Biochemist: The target is a PBP domain-containing protein from Myxococcia, or possibly one domain of it, and the binder is a 65-residue minibinder.

Target: MRSTLTSIVIALCLMFPGASAYADGKRLVVVVGKGAGVTNLSRADLRRCFTGESVSAGGRTLIPFNASPSSPDRIGFDRAVLGMSPDEVGRYWVDRKIRGQSGAPRSLPSPAHIAKVAAKFPGAIGYLPADQLTADVQAVSVDGIAYTDPRYDIASQ

Starting binder: NLSERILRRMANEITNILEEHLRKKKAAKEKGDDGEDGDEDDEEFDRVLEREFRYLMREYRRQNQ

Folding the sequences together gives this model.
Amino acid sequence: MRSTLTSIVIALCLMFPGASAYADGKRLVVVVGKGAGVTNLSRADLRRCFTGESVSAGGRTLIPFNASPSSPDRIGFDRAVLGMSPDEVGRYWVDRKIRGQSGAPRSLPSPAHIAKVAAKFPGAIGYLPADQLTADVQAVSVDGIAYTDPRYDIASQ
Amino acid sequence: NLSERILRRMANEITNILEEHLRKKKAAKEKGDDGEDGDEDDEEFDRVLEREFRYLMREYRRQNQ
Repeated sequence: MRSTLTSIVIALCLMFPGASAYADGKRLVVVVGKGAGVTNLSRADLRRCFTGESVSAGGRTLIPFNASPSSPDRIGFDRAVLGMSPDEVGRYWVDRKIRGQSGAPRSLPSPAHIAKVAAKFPGAIGYLPADQLTADVQAVSVDGIAYTDPRYDIASQ
Repeated sequence: NLSERILRRMANEITNILEEHLRKKKAAKEKGDDGEDGDEDDEEFDRVLEREFRYLMREYRRQNQ
């Protein structure tokens, strides 16, 4: 009679990771007025525009407006587009002021104000959470990537 | 560039006026005056924006004749 070792058979069901693996902030859509004729910008031009350089698109100089200082939208945009933390952004603009150069883009107090200014002010460009888009603004793709694309990487903190 | 310089001035002026408007409203609220609801704030912002934008566009066009 053959002796048999007891084999332990453990059937583990594979557990899927939880759906919350990417609990990121809201996507930030770059917006202009519907009449601006701007549907896409390069990442480089977007960065230049928000760092005090002159950028033209749609036959007009772009005039940037920021989200409120210390807001999640401002921090997220500055990190993703400028590559800067809040402290780095602060130093950047102080250094430009010392050199007699342009100051930071003006800040608006809410996404609703950004949408209103973008819709009416000639050449205005801003950013706001995707769920706060209005009919009066045009979403601008970045390097041809629309905010609805899974590759889109500009989000609030 | 004259056009860009004027537009940047306009952006500063509109934002300064909005900031002053919001500061006055916050100060009135702190004195116990009841503020109107958020819809009235949106309407006042729209009115301020339209007025100042129209004024500055007229000045821009006059300077570039």

What is the site like?

Structural biologist: On the target, a helical stretch carrying H113, K116, V117 and K120 joins loop residues including S54, T61, I63, F65, R106, P109, F121 and P122. Two binder helices lie against it. All structures and binding effects here come from computation, not measurement.

Biochemist: Each design mutates the incumbent, the best binder so far, and is compared with it. What do A11G and L49I do?

Structural biologist: Predicted binding is greatly reduced. A11, in the first helix, touches the target's F65 and F121; L49, in the second, rests on its K116, V117 and K120. Glycine may loosen the helix and isoleucine may fit poorly, but no reliable pose emerges to show new contacts.

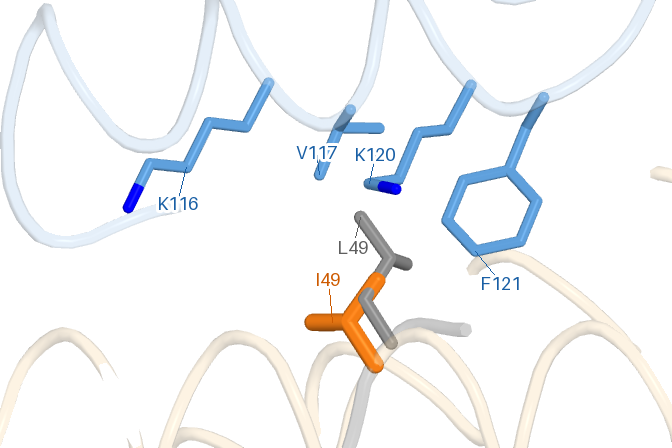
L49I beside target K116, V117, K120 and F121, with the old side chain gray, the new orange and the target blue. Only one of the repeated predictions is pictured each time, with dashes for its possible hydrogen bonds; the text counts only contacts that most of the models share.

Biochemist: And R8G, F45M and D46N?

Structural biologist: They sharply reduce predicted binding, leaving the pose uncertain. R8 only grazes the target, but F45 lies against target H113 and K116, and D46 forms a salt bridge with that lysine. Losing the ring or the charge could matter, as could a helix-weakening glycine.

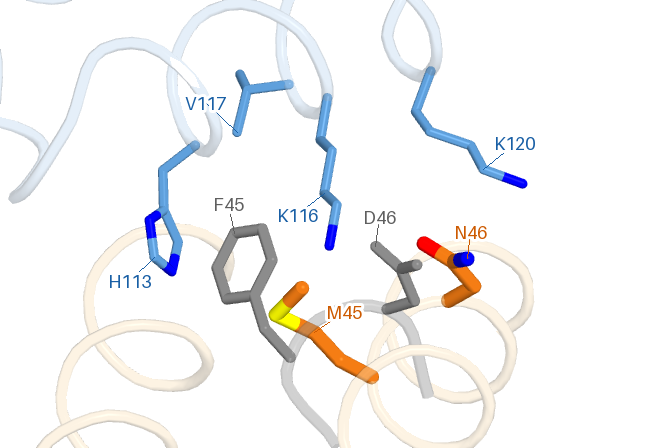
D46N and F45M with target H113, K116, V117 and K120.

Biochemist: What about M10R alone?

Structural biologist: Predicted binding is much reduced, with no dependable placement. M10 leans on the target's F121, and a charged side chain probably suits that nonpolar spot badly.

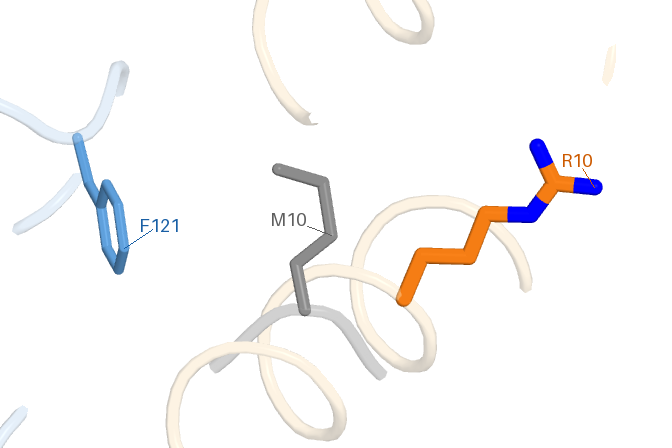
M10R next to target F121.

Biochemist: A11P, N16H and D42Y?

Structural biologist: The result is a large reduction in predicted binding. N16 hydrogen-bonds to target R106, while D42 just brushes target K116. Proline could disrupt the helix where A11 meets the aromatic rings, though the pose is unresolved and the culprit unknown.

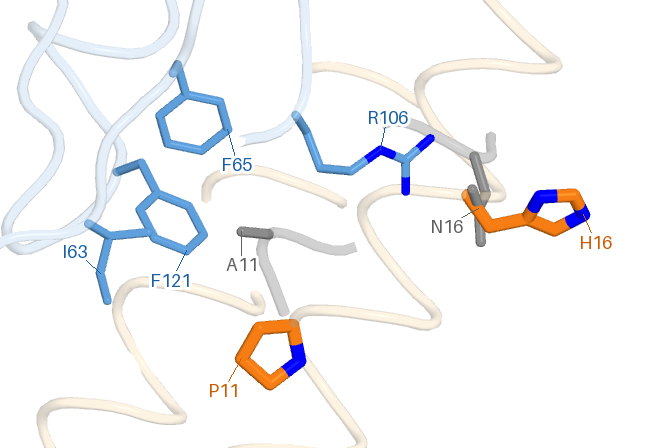
A11P and N16H, overlaid on the earlier pose, with target I63, F65, R106 and F121.

Biochemist: How does E50K fare?

Structural biologist: Its predicted binding is strongly reduced, and no clear pose forms. E50, in the second helix, pairs with the target's K120, so lysine presumably turns attraction into repulsion.

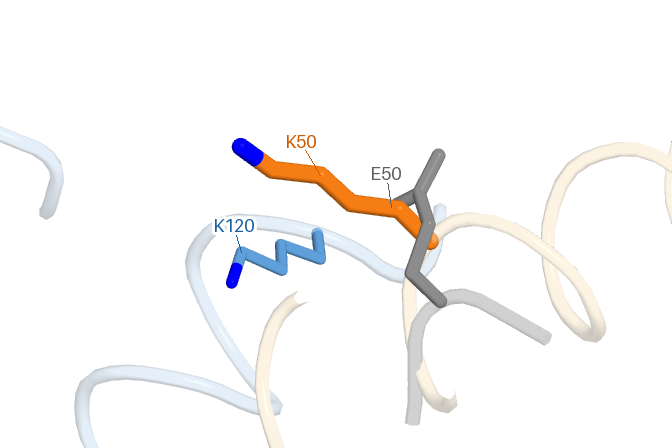
E50K beside target K120.

Biochemist: R8L with L18H?

Structural biologist: Together they reduce predicted binding substantially. R8 skims the target's E53 and L62 through P64, and L18 sits on its P109. Polar histidine may cover that proline less well, but without a trustworthy pose I can't separate the mutations.

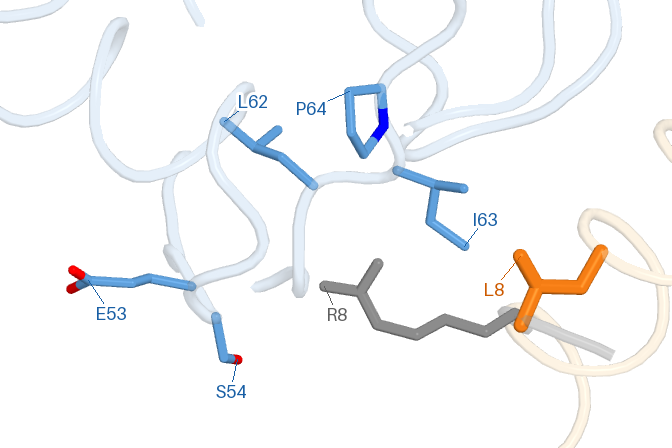
R8L with target E53, S54, L62, I63 and P64.

Biochemist: Suppose we take F45N and E50W.

Structural biologist: Predicted binding is heavily reduced, the placement uncertain. Asparagine offers less surface to target H113 and K116, and tryptophan cannot form the salt bridge to target K120. Either loss might suffice.

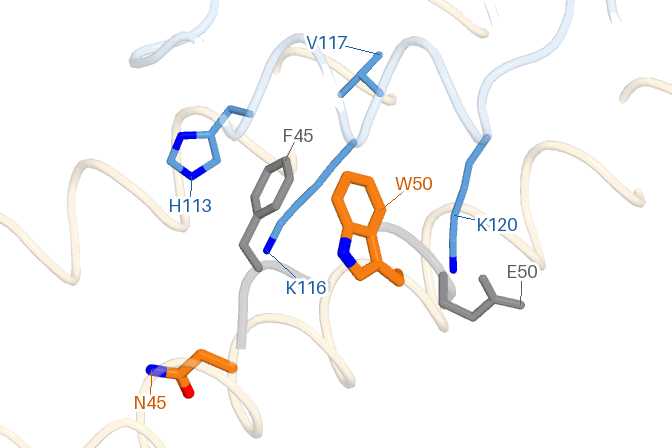
F45N and E50W, overlaid on the earlier pose, with target H113, K116, V117 and K120.

Biochemist: L7Y, L18I and D46T?

Structural biologist: That design has far lower predicted binding and no settled pose. L7 nestles against target I63 and P122, where tyrosine may be too bulky. The other mutations reshape the side chain facing target P109 and remove the charge facing target K116.

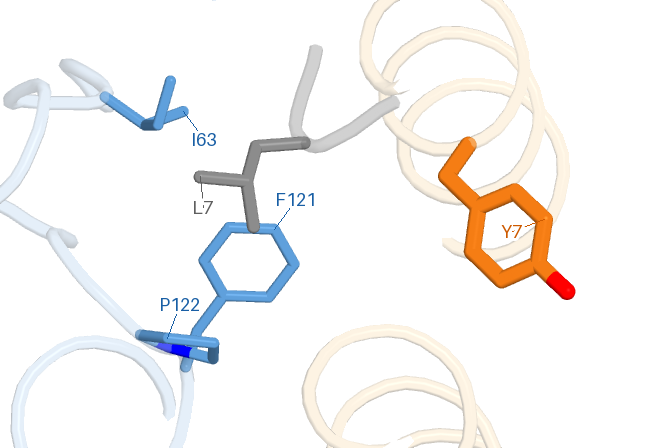
L7Y, overlaid on the earlier pose, with target I63, F121 and P122.

Biochemist: What happens with L22A and L49S?

Structural biologist: They reduce predicted binding by a wide margin. L22 covers target P109, and L49 covers target V117 and the flanking lysines. Smaller side chains plausibly leave these exposed, though the model cannot place this binder reliably.

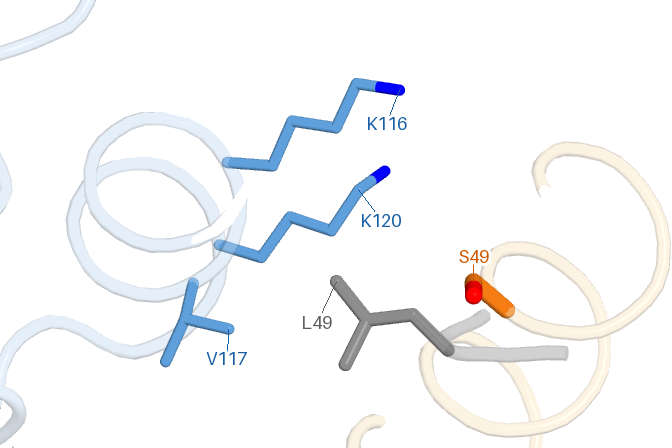
L49S with target K116, V117 and K120.

Biochemist: E4S, L7M and L49M?

Structural biologist: Predicted binding is severely reduced, with the pose in doubt. E4, early in the first helix, hydrogen-bonds to target S54 and touches T61; serine may not reach. The methionines stay hydrophobic but lose leucine's branched shape.

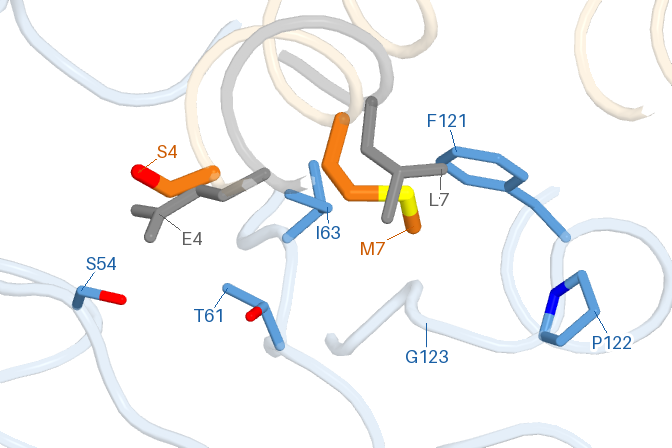
L7M and E4S with target S54, T61, I63, F121, P122 and G123.

Biochemist: And E4G by itself?

Structural biologist: It greatly reduces predicted binding and yields no convincing pose. Glycine has no side chain to offer target S54 or T61, and may also fray the helix.

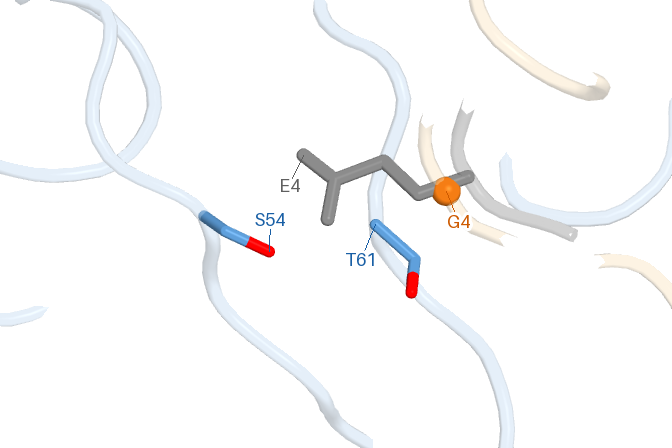
E4G beside target S54 and T61.

Biochemist: L7F alone?

Structural biologist: Here predicted binding is steeply reduced, and the placement is unclear. Phenylalanine is hydrophobic too, so I suspect shape: a rigid ring may not fit where leucine meets target I63 and P122.

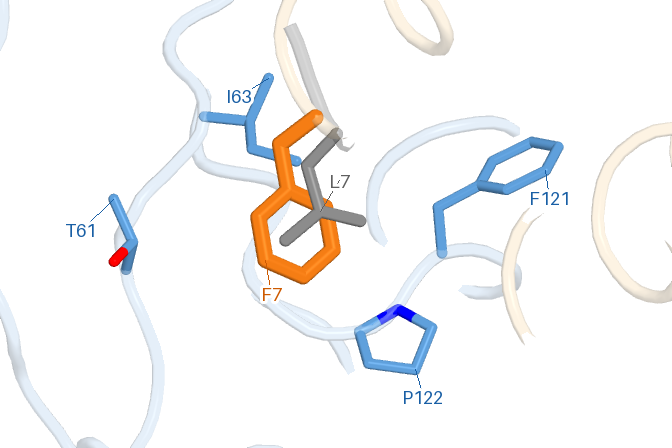
L7F with target T61, I63, F121 and P122.

Biochemist: N12E, E19D and F53L?

Structural biologist: The combination leaves predicted binding much reduced, without a firm pose. Target R106 makes a backbone hydrogen bond with N12 and a salt bridge with E19, which shorter aspartate might miss. F53 lies on target F121 and P122. No individual mutation can be blamed.

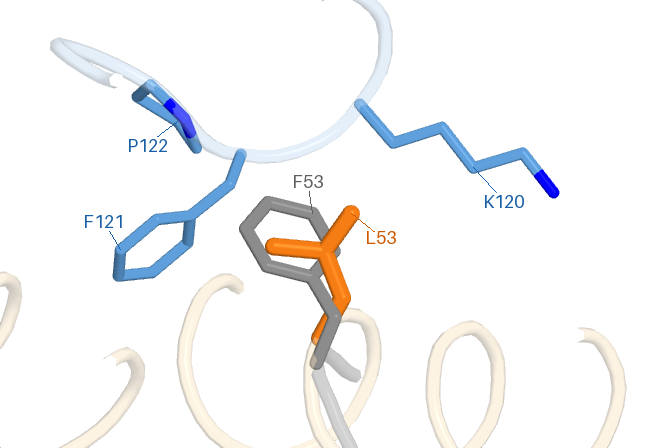
F53L with target K120, F121 and P122.

Biochemist: What does T15V do?

Structural biologist: It improves predicted binding and becomes the incumbent. T15, in the first helix, rests against target R106. Valine keeps that contact and also meets target F65. Exchanging a hydroxyl for a methyl at nearly constant size probably suits the aromatic neighbor.

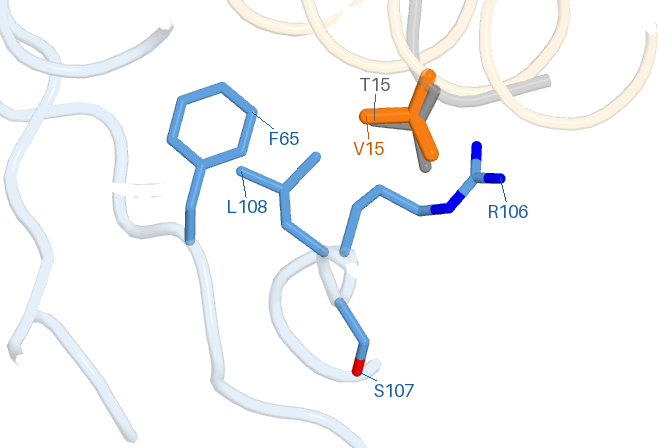
T15V with target F65, R106, S107 and L108.

Biochemist: And L7F on that background?

Structural biologist: Predicted binding is again sharply reduced, with no credible pose. L7 still sits against target I63 in the incumbent, and the ring seems no easier to accommodate.

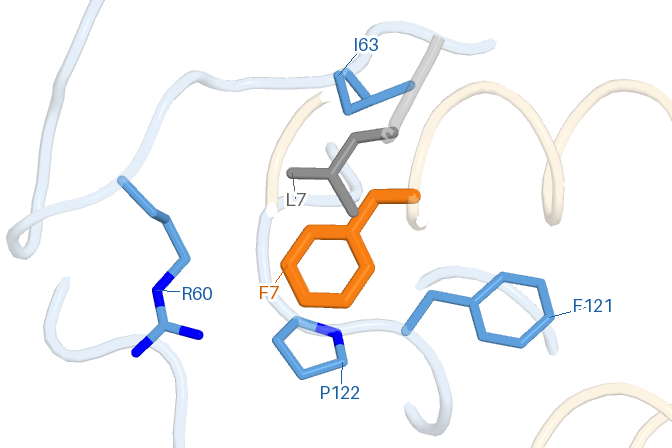
L7F with target R60, I63, F121 and P122.

Biochemist: N16D, F53V and R54A?

Structural biologist: Predicted binding is greatly improved, so all three carry forward. D16 replaces a hydrogen bond to target R106 with a salt bridge. V53 only grazes target K120, F121 and P122, while the binder's M57 now settles on P122. Binder position 54 makes no steady contact before or after. Charge pairing and repacking may both help, but neither is isolated.

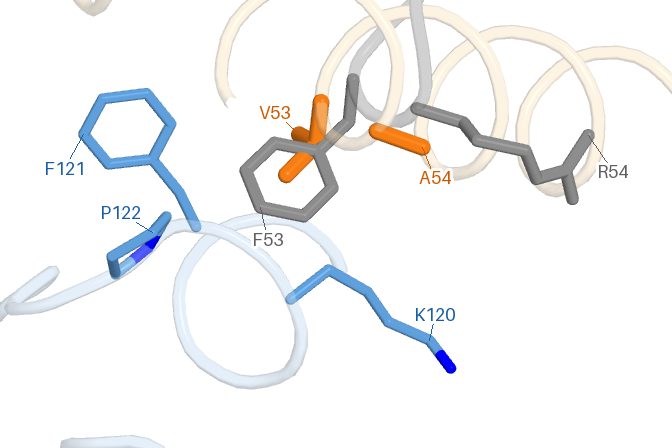
F53V and R54A with target K120, F121 and P122.

Biochemist: I14L and H21F?

Structural biologist: This pair improves predicted binding and gives a new incumbent. L14 touches target F121 as isoleucine does, and neither residue at binder position 21 holds a steady contact. Elsewhere, L7 gains target F121, and V53 closes onto target K120 and F121. The benefit may be indirect, since the mutated residues' own contacts don't explain it.

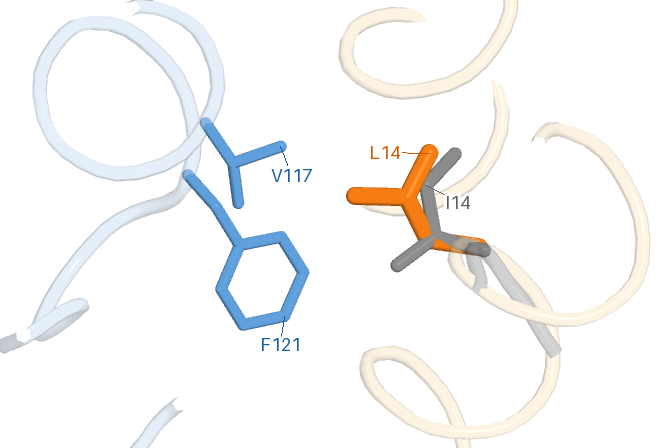
I14L with target V117 and F121.

Biochemist: What about E4W and L14M?

Structural biologist: Predicted binding is essentially unchanged, so the incumbent stays. W4 gives up the hydrogen bond to target S54 but spreads across target G52, E53, S54, T61 and S102. M14 reaches target F65 and V117 as well as F121. The binder's R8 hydrogen-bonds to the backbone of target G103 and A104, yet L7 and M10 lose target F121. Gains and losses may cancel.

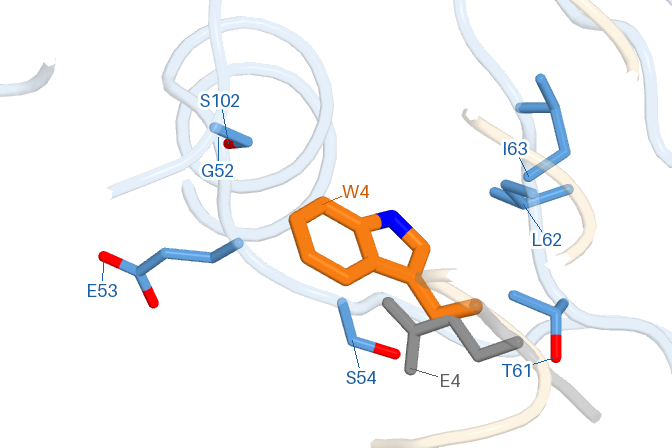
E4W with target G52, E53, S54, T61, L62, I63 and S102.

Biochemist: Which design is best overall?

Structural biologist: The one carrying I14L, T15V, N16D, H21F, F53V and R54A. Its predicted binding is greatly improved over the start, and its interface is modelled with confidence.

Final binder: NLSERILRRMANELVDILEEFLRKKKAAKEKGDDGEDGDEDDEEFDRVLEREVAYLMREYRRQNQ

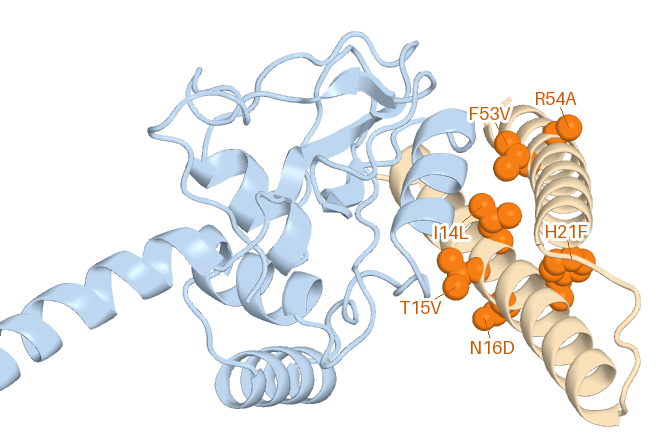
The whole final complex, with the target pale blue, the binder pale orange and side chains that differ from the start as orange spheres.

Biochemist: So what does this target want?

Structural biologist: The predictions favor a fitted nonpolar surface around the target's I63, F65 and F121, supplied by binder L7, M10, A11, L14 and V15. Binder L22, F45, L49, V53 and M57 extend it from target P109 along the helix to P122. They also favor acids facing the target's basic residues: D16 and E19 for R106, D46 for K116, and E50 for K120. Binder position 4 seems to need a side chain that reaches target S54 and T61, though not necessarily an acid.

The clearest things to avoid are glycine at binder position 4, phenylalanine at 7, arginine at 10 and lysine at 50. Replacing A11, F45, D46 or L49 also looks risky, but that evidence comes only from combined mutations.